User: The target is the CRISPR-associated protein Csx16 from Pseudomonadota: MRWFITRHPGAKAWALNQSLNIDRFESHLVIDDIKPCDIVIGTLPIHLAEQVCCVGARYIHLSLTLPEHLRGRELTAHQMNQCDAKLTEYSITKIAPKER

The starting binder is a nanobody: EVQLVESGGGLVQAGDSLRLSCTASGRGFRPLEMAWFRQAPGKEREFVSVISLLNGRTDYADSVRGRFSISADSAKNTVYLQMNSLKPEDTAVYYCAVSNTFGSSLQRRESDYQHWGQGTQVTVSS

In silico complex, binder last:
């Protein structure tokens, strides 16, 4: 299943324009709904992106290069297209101390 | 470590066809865009074609549009380049390149690609 998870309405509109074949759009990660081999695309904080990787799913992060005049604002879909939006896949693992 | 293995190059006559293939492998690596570049003797390496493994979109250099066709098997991390109606001007070393990044526009610059194959020679005699 291919998920797109973001709180940014412009990011959803951008994703629809990219023909990414998204099955589910959500504003919040519900980790229990994510199955191994799912693809999660979004703007998750690192600790949630790590949880996605931990269950055996793939995490693809949406990043933006914001012009200075747009920083700190909610972006429309049009403004998202003006930013250099990129998707990058990450494998995220906590560096854990040795267990007893 | 990422490894790219190209195959399918060779010596052909003008008007012939060739099919190149490239498989990307490596522990934990999943390319999002795969591309072909080429370098003729004494020239800079130039973009040939790209395909997105997320949405299947393709792009081509103007010099090959209509003659070359790029396709992919995303389950195998493999890209193919079908080269038809070959010309002596197509003589070059062809390089496979991969990126773990997908942009709003398909990526056409060498600097967009993090991993490269060693190349396969294509020679088209007149």
């Amino acid at each position: 299943m291919r998920w797109f998870i973001t709180r940014h309405p412009g990011a959803k509109a951008w994703a629809l324009n990219q023909s990414l074949n998204i099955d589910r759009f959500e504003s919040h990660l519900v980790i229990d709904d994510i199955k191994p081999c799912d693809i999660v695309i979004g703007t998750l904080p690192i600790h949630l992106a790590e949880q996605v990787c931990c269950v055996g799913a793939r995490y693809i992060h949406l990043s933006l290069t914001l012009p200075e005049h747009l920083r700190g604002r909610e972006l429309t879909a049009h403004q998202m297209n003006q930013c250099d939006a990129k998707l990058t896949e990450y494998s995220i693992t906590k560096i854990a101390p040795k267990e007893r | 470590e990422v490894q790219l293995v190209e195959s399918g190059g060779g010596l052909v006559q003008a008007g012939d066809s060739l099919r190149l293939s490239c498989t990307a492998s490596g522990r934990g690596f999943r390319p999002l865009e795969m591309a072909w570049f080429r370098q003729a003797p004494g020239k800079e390496r130039e973009f040939v074609s790209v395909i997105s493994l997320l949405n299947g979109r393709t792009d081509y250099a103007d010099s090959v549009r209509g003659r070359f066709s790029i396709s992919a098997d995303s389950a195998k991390n493999t890209v193919y380049l079908q080269m038809n109606s070959l010309k002596p001007e197509d003589t070059a070393v062809y390089y496979c390149a991969v990126s773990n990044t997908f942009g709003s526009s398909l990526q056409r610059r060498e600097s967009d690609y993090q991993h490269w194959g060693q190349g396969t020679q294509v020679t088209v005699s007149s």

Where do they meet?

Model: On target strands carrying Arg2, Arg58, Ile60 and Asp84 through Glu89, beside helix residues Trp14 and Gln18 and a loop containing Ser19 and Leu20. The binder's CDR3 loop pairs backbone to backbone with target Leu87 and Glu89, while CDR1 and CDR2 add further contacts. Numbering is sequential along each chain, not an antibody scheme. All structures and effects on binding here are computed, not measured.

User: Does swapping binder Arg30 to His and Asn100 to Ala strengthen or weaken the complex?

Model: It is predicted to do neither, so the start remains the running best. In CDR1, His30 replaces a like-charge encounter with target Arg58 by a hydrogen bond, but loses packing against target Glu89. In CDR3, Ala100 keeps the backbone bond to Glu89, which needs no particular side chain.

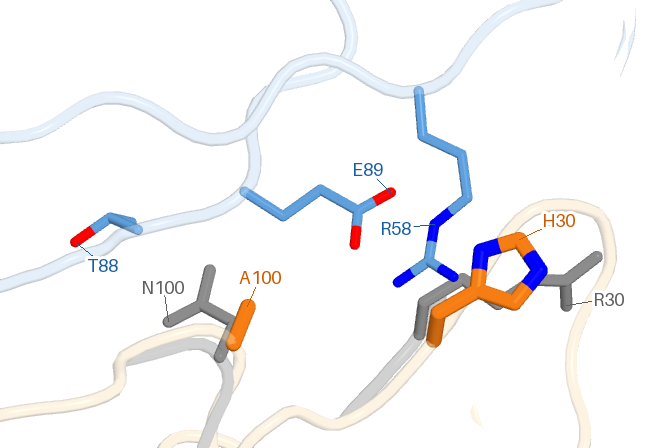
Arg30 to His and Asn100 to Ala near target Arg58, Thr88 and Glu89, with old side chains gray, new ones orange and target residues blue. Each close-up shows one of several predicted models, with close polar atoms joined by dashes; the text goes by what most predictions agree on, which may be fewer bonds.

User: Rate Arg30 to His, Asn55 to Tyr and Phe102 to Glu as a modification.

Model: Most likely harmful, as modelled, with no reliable placement of the binder. Its Phe102 normally nestles against target Trp14, Leu20 and Leu87, where burying a charge is probably costly. Tyr55 may also disrupt Asn55's hydrogen bond to the target Gln18 backbone.

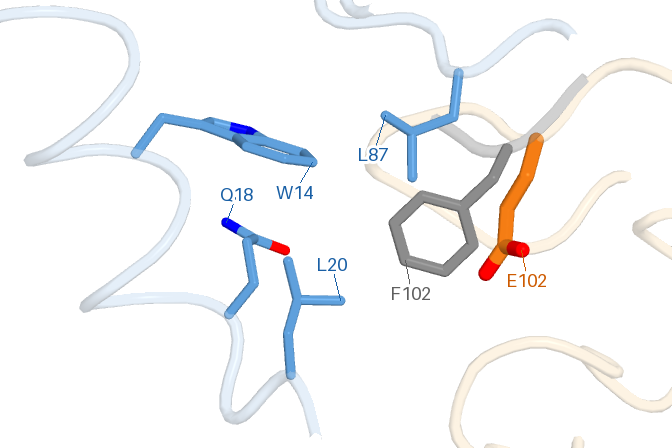
Phe102 to Glu beside target Trp14, Gln18, Leu20 and Leu87.

User: Classify binding after Ser105 to Arg, Glu110 to Pro and Gln114 to Asp as increased, decreased or unchanged.

Model: About unchanged in the prediction. These CDR3 positions make no lasting contact with the target before or after, which may explain their tolerance.

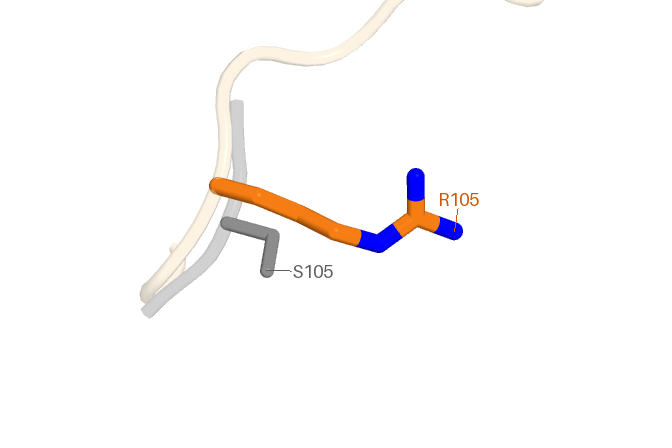
Ser105 to Arg, with no target residue near enough to draw.

User: Do Arg30 to Gly, Leu32 to Tyr and Phe102 to Asp strengthen or weaken the complex?

Model: They are predicted to weaken it, and the binder's position becomes uncertain. Asp102 again offers charge to a hydrophobic patch, though Tyr32 could also crowd the spot where binder Leu32 rests on target Ile60 and Thr88.

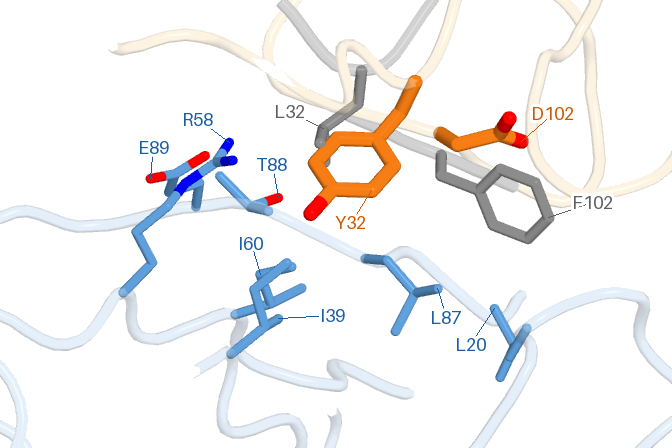
Phe102 to Asp and Leu32 to Tyr near target Leu20, Ile60, Leu87 and Thr88.

User: How would you rate Arg30 to Asp with Leu54 to Gln?

Model: Harmful, the prediction suggests, with no dependable bound structure. An acid might seem suited to target Arg58, but CDR2's Leu54 lies against target Leu20, and polar glutamine may replace it poorly. Either swap could be responsible.

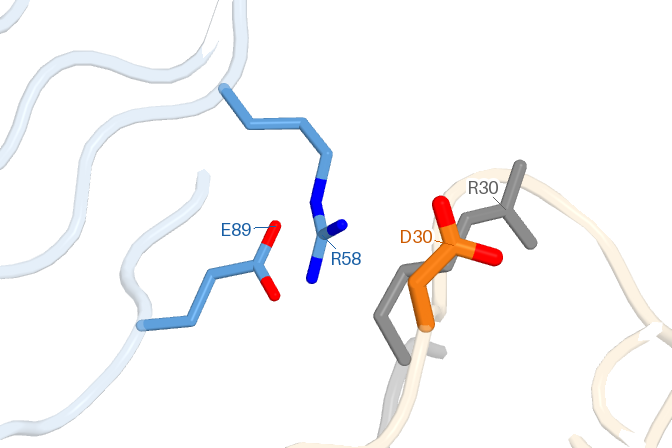
Arg30 to Asp beside target Arg58 and Glu89.

User: Classify the effect on binding of Leu54 to Val, Thr101 to Ser and Phe102 to Ile.

Model: Decreased, as computed, and the new contacts cannot be trusted. All three side chains shrink, plausibly loosening the fit against target Leu20, Lys86 and Leu87. Keeping binder positions 54 and 102 hydrophobic is not enough here.

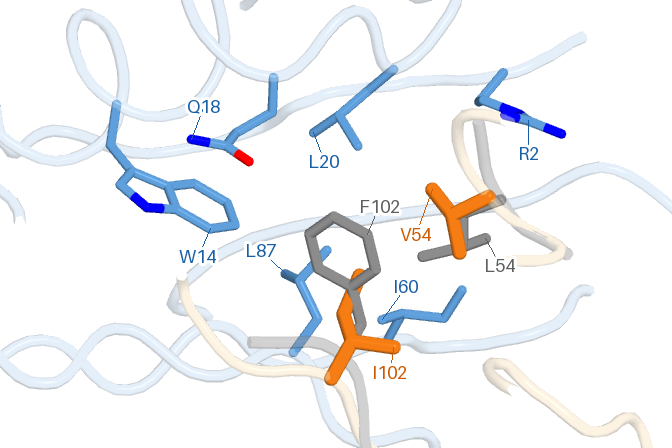
Phe102 to Ile and Leu54 to Val near target Arg2, Trp14, Leu20 and Leu87.

User: Does Arg30 to His with Phe102 to Trp strengthen or weaken the complex?

Model: Neither, by prediction. His30 leans on target Arg58, and Trp102 keeps phenylalanine's contacts while reaching target Gln18. Possibly offsetting that, binder Asn55 leaves target Ser19, and binder Ser104 loses its hydrogen bond to target Trp14.

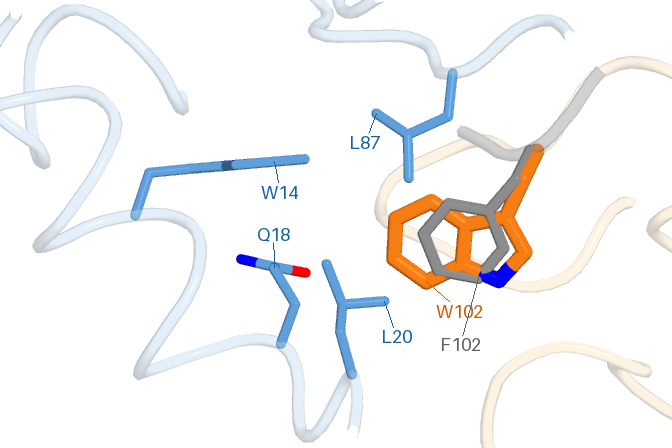
Phe102 to Trp among target Trp14, Gln18, Leu20 and Leu87.

User: Rate Arg30 to Glu with Asn55 to Ser.

Model: Expected to be harmful, with no convincing docked arrangement. Serine may be too short for Asn55's bond to the target Gln18 backbone. However, both designs with an acid at binder position 30 fare worse, so the cause is ambiguous.

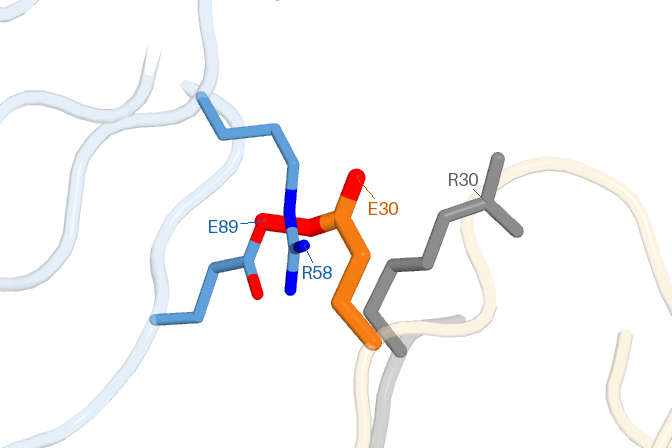
Arg30 to Glu beside target Arg58 and Glu89.

User: Is binding increased, decreased or unchanged by Asn55 to Ser with Phe102 to Trp?

Model: Decreased in the prediction, which cannot settle on a placement. Since Trp102 is tolerated alongside His30, suspicion falls on Ser55 and the possible loss of that bond to target Gln18.

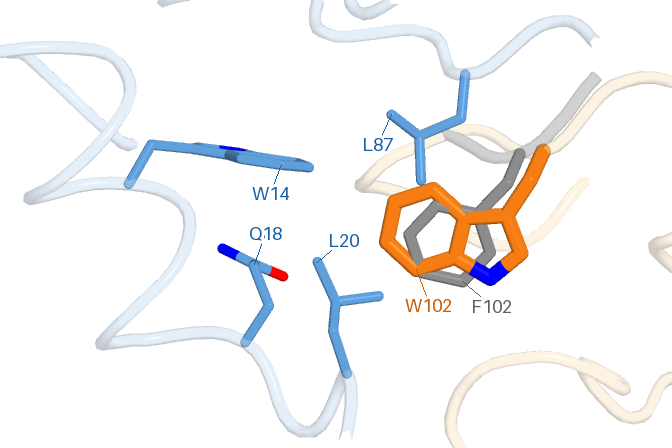
Phe102 to Trp with target Trp14, Gln18, Leu20 and Leu87.

User: Do Arg30 to His, Ser52 to Gly and Ser105 to Asn strengthen or weaken the complex?

Model: They strengthen it, as modelled, and all three enter the running best. Largely neutral His30 touches target Arg58 without arginine's like charge. Yet earlier His30 designs show no gain, and binder positions 52 and 105 stay out of steady contact, so the contacts don't fully explain this.

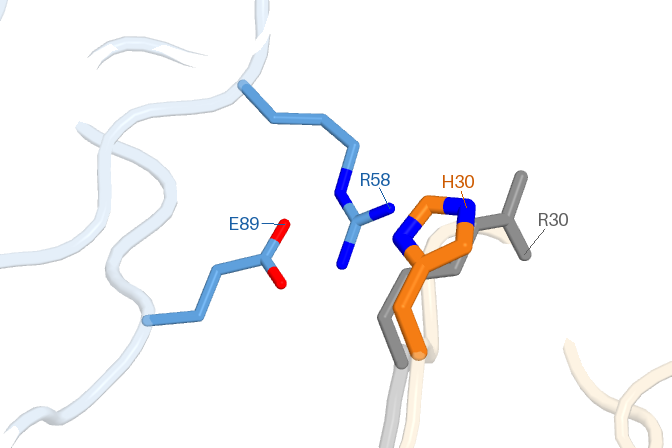
Arg30 to His beside target Arg58 and Glu89.

User: On that design, rate His30 to Lys, Asn100 to Leu and Thr101 to Ser.

Model: Most likely harmful to predicted binding. Leu100 keeps the backbone bond to target Glu89, and Ser101 still touches target Lys86 while bonding to Thr88 nearby. Lys30 gains a backbone hydrogen bond to target Arg58 but returns positive charge beside it, a plausible cost.

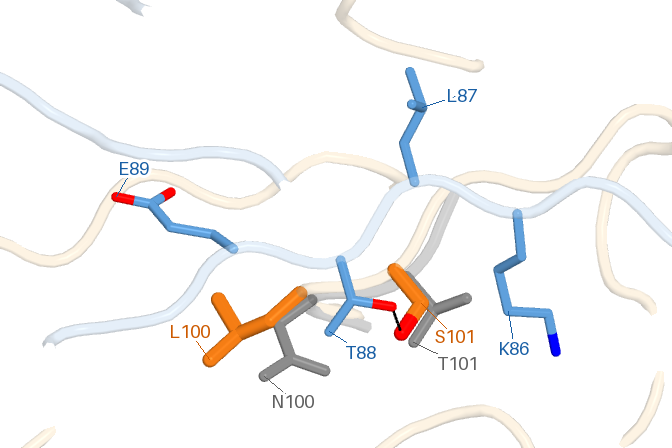
Thr101 to Ser and Asn100 to Leu along target Lys86 through Glu89.

User: Classify the effect of Arg57 to Lys with Gly103 to Tyr.

Model: Computed binding is about unchanged, so neither is kept. Tyr103 rests on target Lys86, which glycine only grazes. That may balance the losses: binder position 57 no longer bonds to target Gln18, nor binder Ser104 to target Trp14 and Ala85.

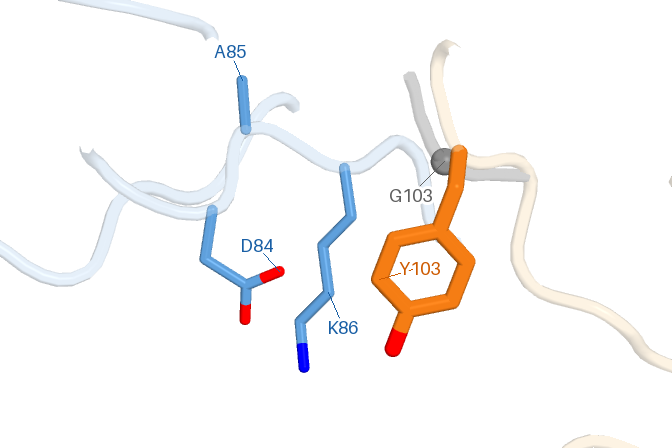
Gly103 to Tyr near target Asp84, Ala85 and Lys86.

User: Do Thr101 to Phe, Phe102 to Asp and Ser104 to Asn strengthen or weaken the complex?

Model: They weaken it greatly in the prediction, leaving no credible binding mode. Asp102 removes the ring covering target Leu20 and Leu87. The other swaps may disturb Thr101's fit against target Lys86 and Ser104's bonds to target Trp14, Asn81 and Ala85.

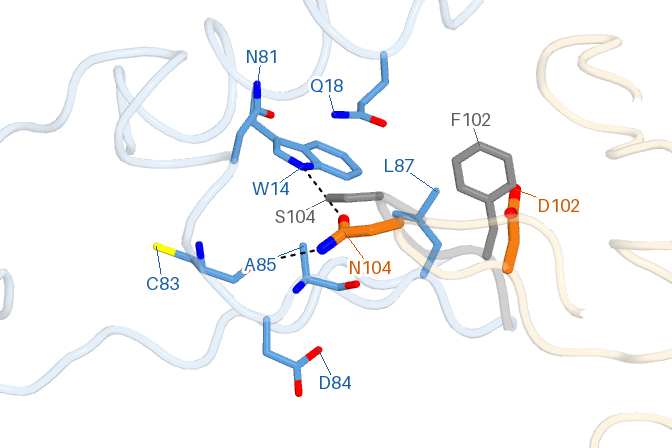
Ser104 to Asn and Phe102 to Asp near target Trp14, Asn81, Ala85 and Leu87.

User: Rate Phe102 to Trp with Gly103 to Ser.

Model: Predicted to be beneficial, and both join the running best. The larger ring spans target Trp14 as well as Leu20 and Leu87, Ser103 hydrogen-bonds to target Asp84, and binder Leu54 now reaches Leu87. Together these apparently outweigh the bonds lost from binder Arg57 to target Gln18 and binder Ser104 to target Trp14.

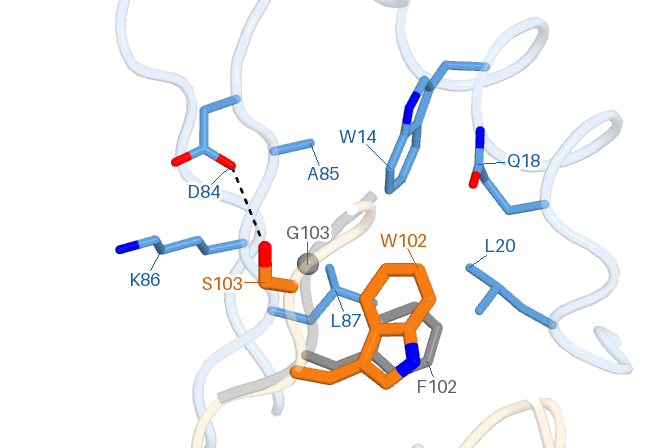
Phe102 to Trp and Gly103 to Ser near target Trp14, Leu20, Asp84 and Leu87.

User: Classify binding after His30 to Asn and Thr101 to Tyr.

Model: Sharply decreased, as computed. Asn30 still touches target Arg58 but lacks histidine's current hydrogen bonds to it and to target Glu89. Tyr101 lies against target Thr88, giving up threonine's hydrogen bond there and its packing with target Lys86. Both losses could matter.

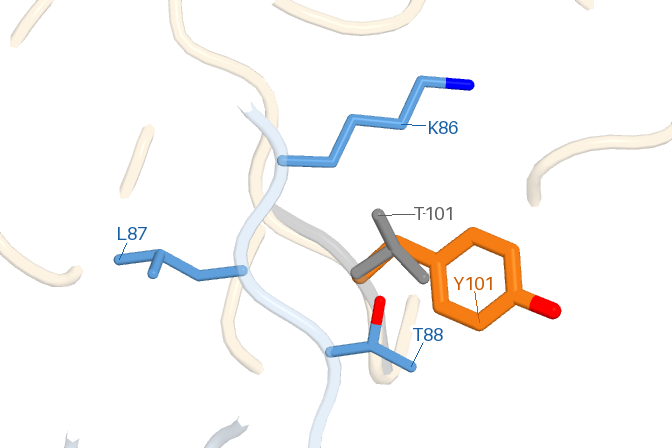
Thr101 to Tyr beside target Lys86, Leu87 and Thr88.

User: Do Thr101 to Leu, Ser104 to Tyr and Asn105 to Arg strengthen or weaken the complex?

Model: They are expected to weaken it severely, and no trustworthy structure emerges. Leu101 has no hydroxyl for target Thr88, and bulky Tyr104 may disrupt serine's close pairing with target Ala85. Binder Asn105 only brushes target Asp84, and arginine is tolerated at 105 in an earlier round, making that swap less suspect.

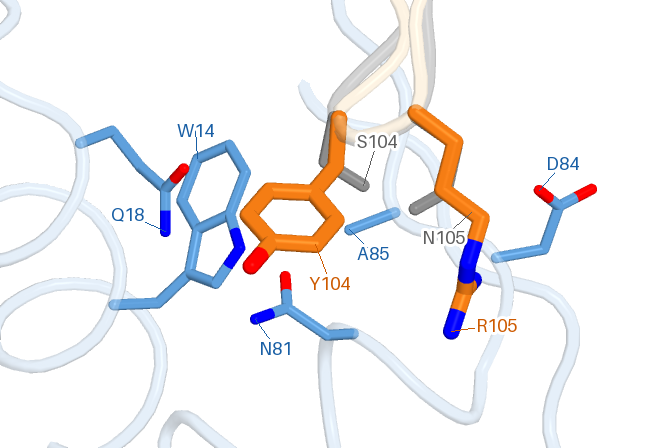
Ser104 to Tyr and Asn105 to Arg near target Trp14, Asp84 and Ala85.

User: Rate Ser99 to Thr, Asn100 to Ala and Ser104 to Ala.

Model: Most likely beneficial, as modelled, and all three pass into the running best. The contacts don't explain why. Position 99 has no steady target partner, Ala100 keeps only the backbone pairing with target Glu89, and Ala104 loses serine's bonds to target Ala85. Binder Ser103 also releases target Asp84, while binder Arg109 approaches the like-charged target Lys86.

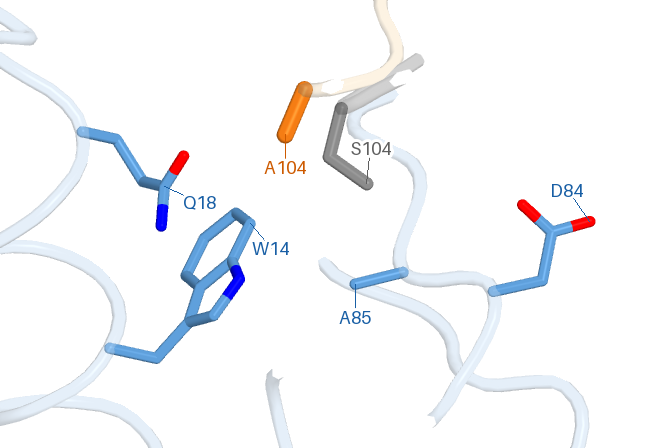
Ser104 to Ala near target Trp14, Gln18, Asp84 and Ala85.

User: Classify the effect of Leu54 to Asn with Ser103 to Lys.

Model: Predicted binding is greatly decreased, with the binder's placement unresolved. Polar Asn54 probably cannot replace leucine against target Leu20 and Leu87. Lys103 may also bring positive charge near target Lys86, which serine merely skims.

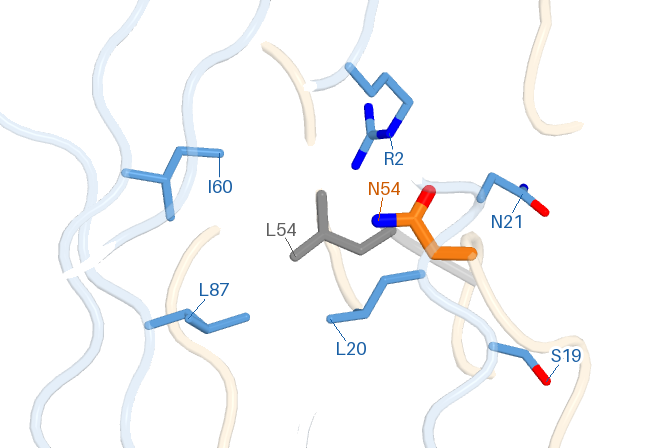
Leu54 to Asn near target Arg2, Leu20, Ile60 and Leu87.

User: Does Trp102 to Leu with Ser103 to Val strengthen or weaken the complex?

Model: It weakens it greatly, by prediction. Leu102 holds target Leu87 but no longer reaches Trp14, Gln18 or Leu20. Binder Leu54 loses both target leucines, and binder Asn55 its bond to Gln18. New contacts, including Val103 against target Lys86 and Leu54 against target Ile60, apparently cannot compensate.

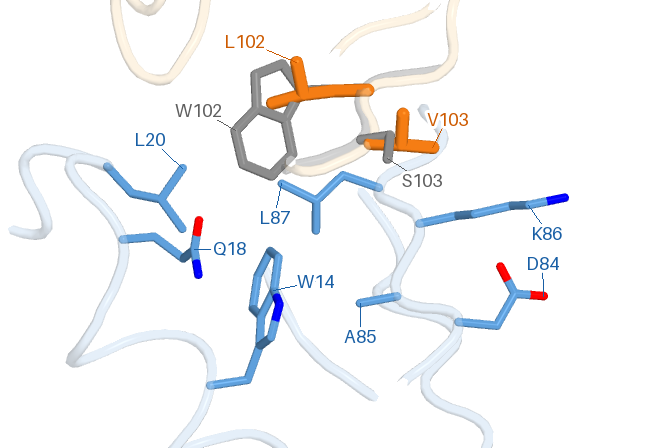
Trp102 to Leu and Ser103 to Val near target Trp14, Leu20, Lys86 and Leu87.

User: Which design is best overall?

Model: The one carrying His30, Gly52, Thr99, Ala100, Trp102, Ser103, Ala104 and Asn105. It has a confidently modelled interface and is predicted to bind far better than the start.

Its sequence is: EVQLVESGGGLVQAGDSLRLSCTASGRGFHPLEMAWFRQAPGKEREFVSVIGLLNGRTDYADSVRGRFSISADSAKNTVYLQMNSLKPEDTAVYYCAVTATWSANLQRRESDYQHWGQGTQVTVSS

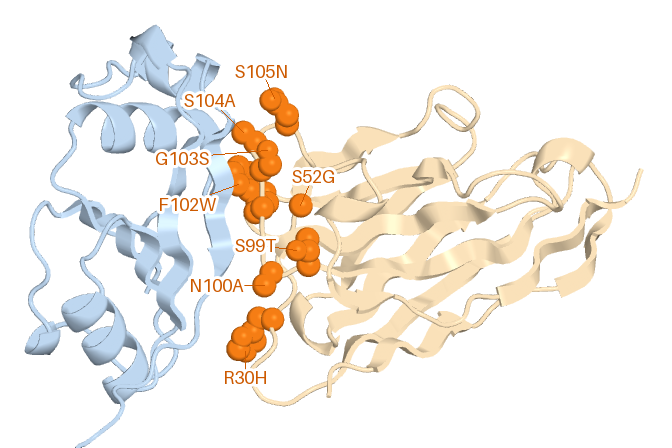
The final complex, with the target pale blue, the binder pale orange and side chains that differ from the start as orange spheres.

User: What does this target want from a binder?

Model: The swaps come in groups, so individual preferences are inferred. The predictions favor a large aromatic at binder position 102, tryptophan in the best design, covering target Trp14, Gln18, Leu20 and Leu87. Around it, they favor CDR3 backbone pairing with target Leu87 and Glu89, Thr101 against target Lys86 and Thr88, and small residues at 100, 103 and 104.

In the other loops, they favor hydrophobic Leu54 on the target leucines, Asn55 bonding to the target Gln18 backbone, Leu32 against target Ile60, and His30 bonding to target Arg58 and Glu89. They disfavor designs with acidic or aliphatic residues at 102, polar or smaller ones at 54, replacements for Asn55 or Thr101, bulk at 104, or either charge at 30.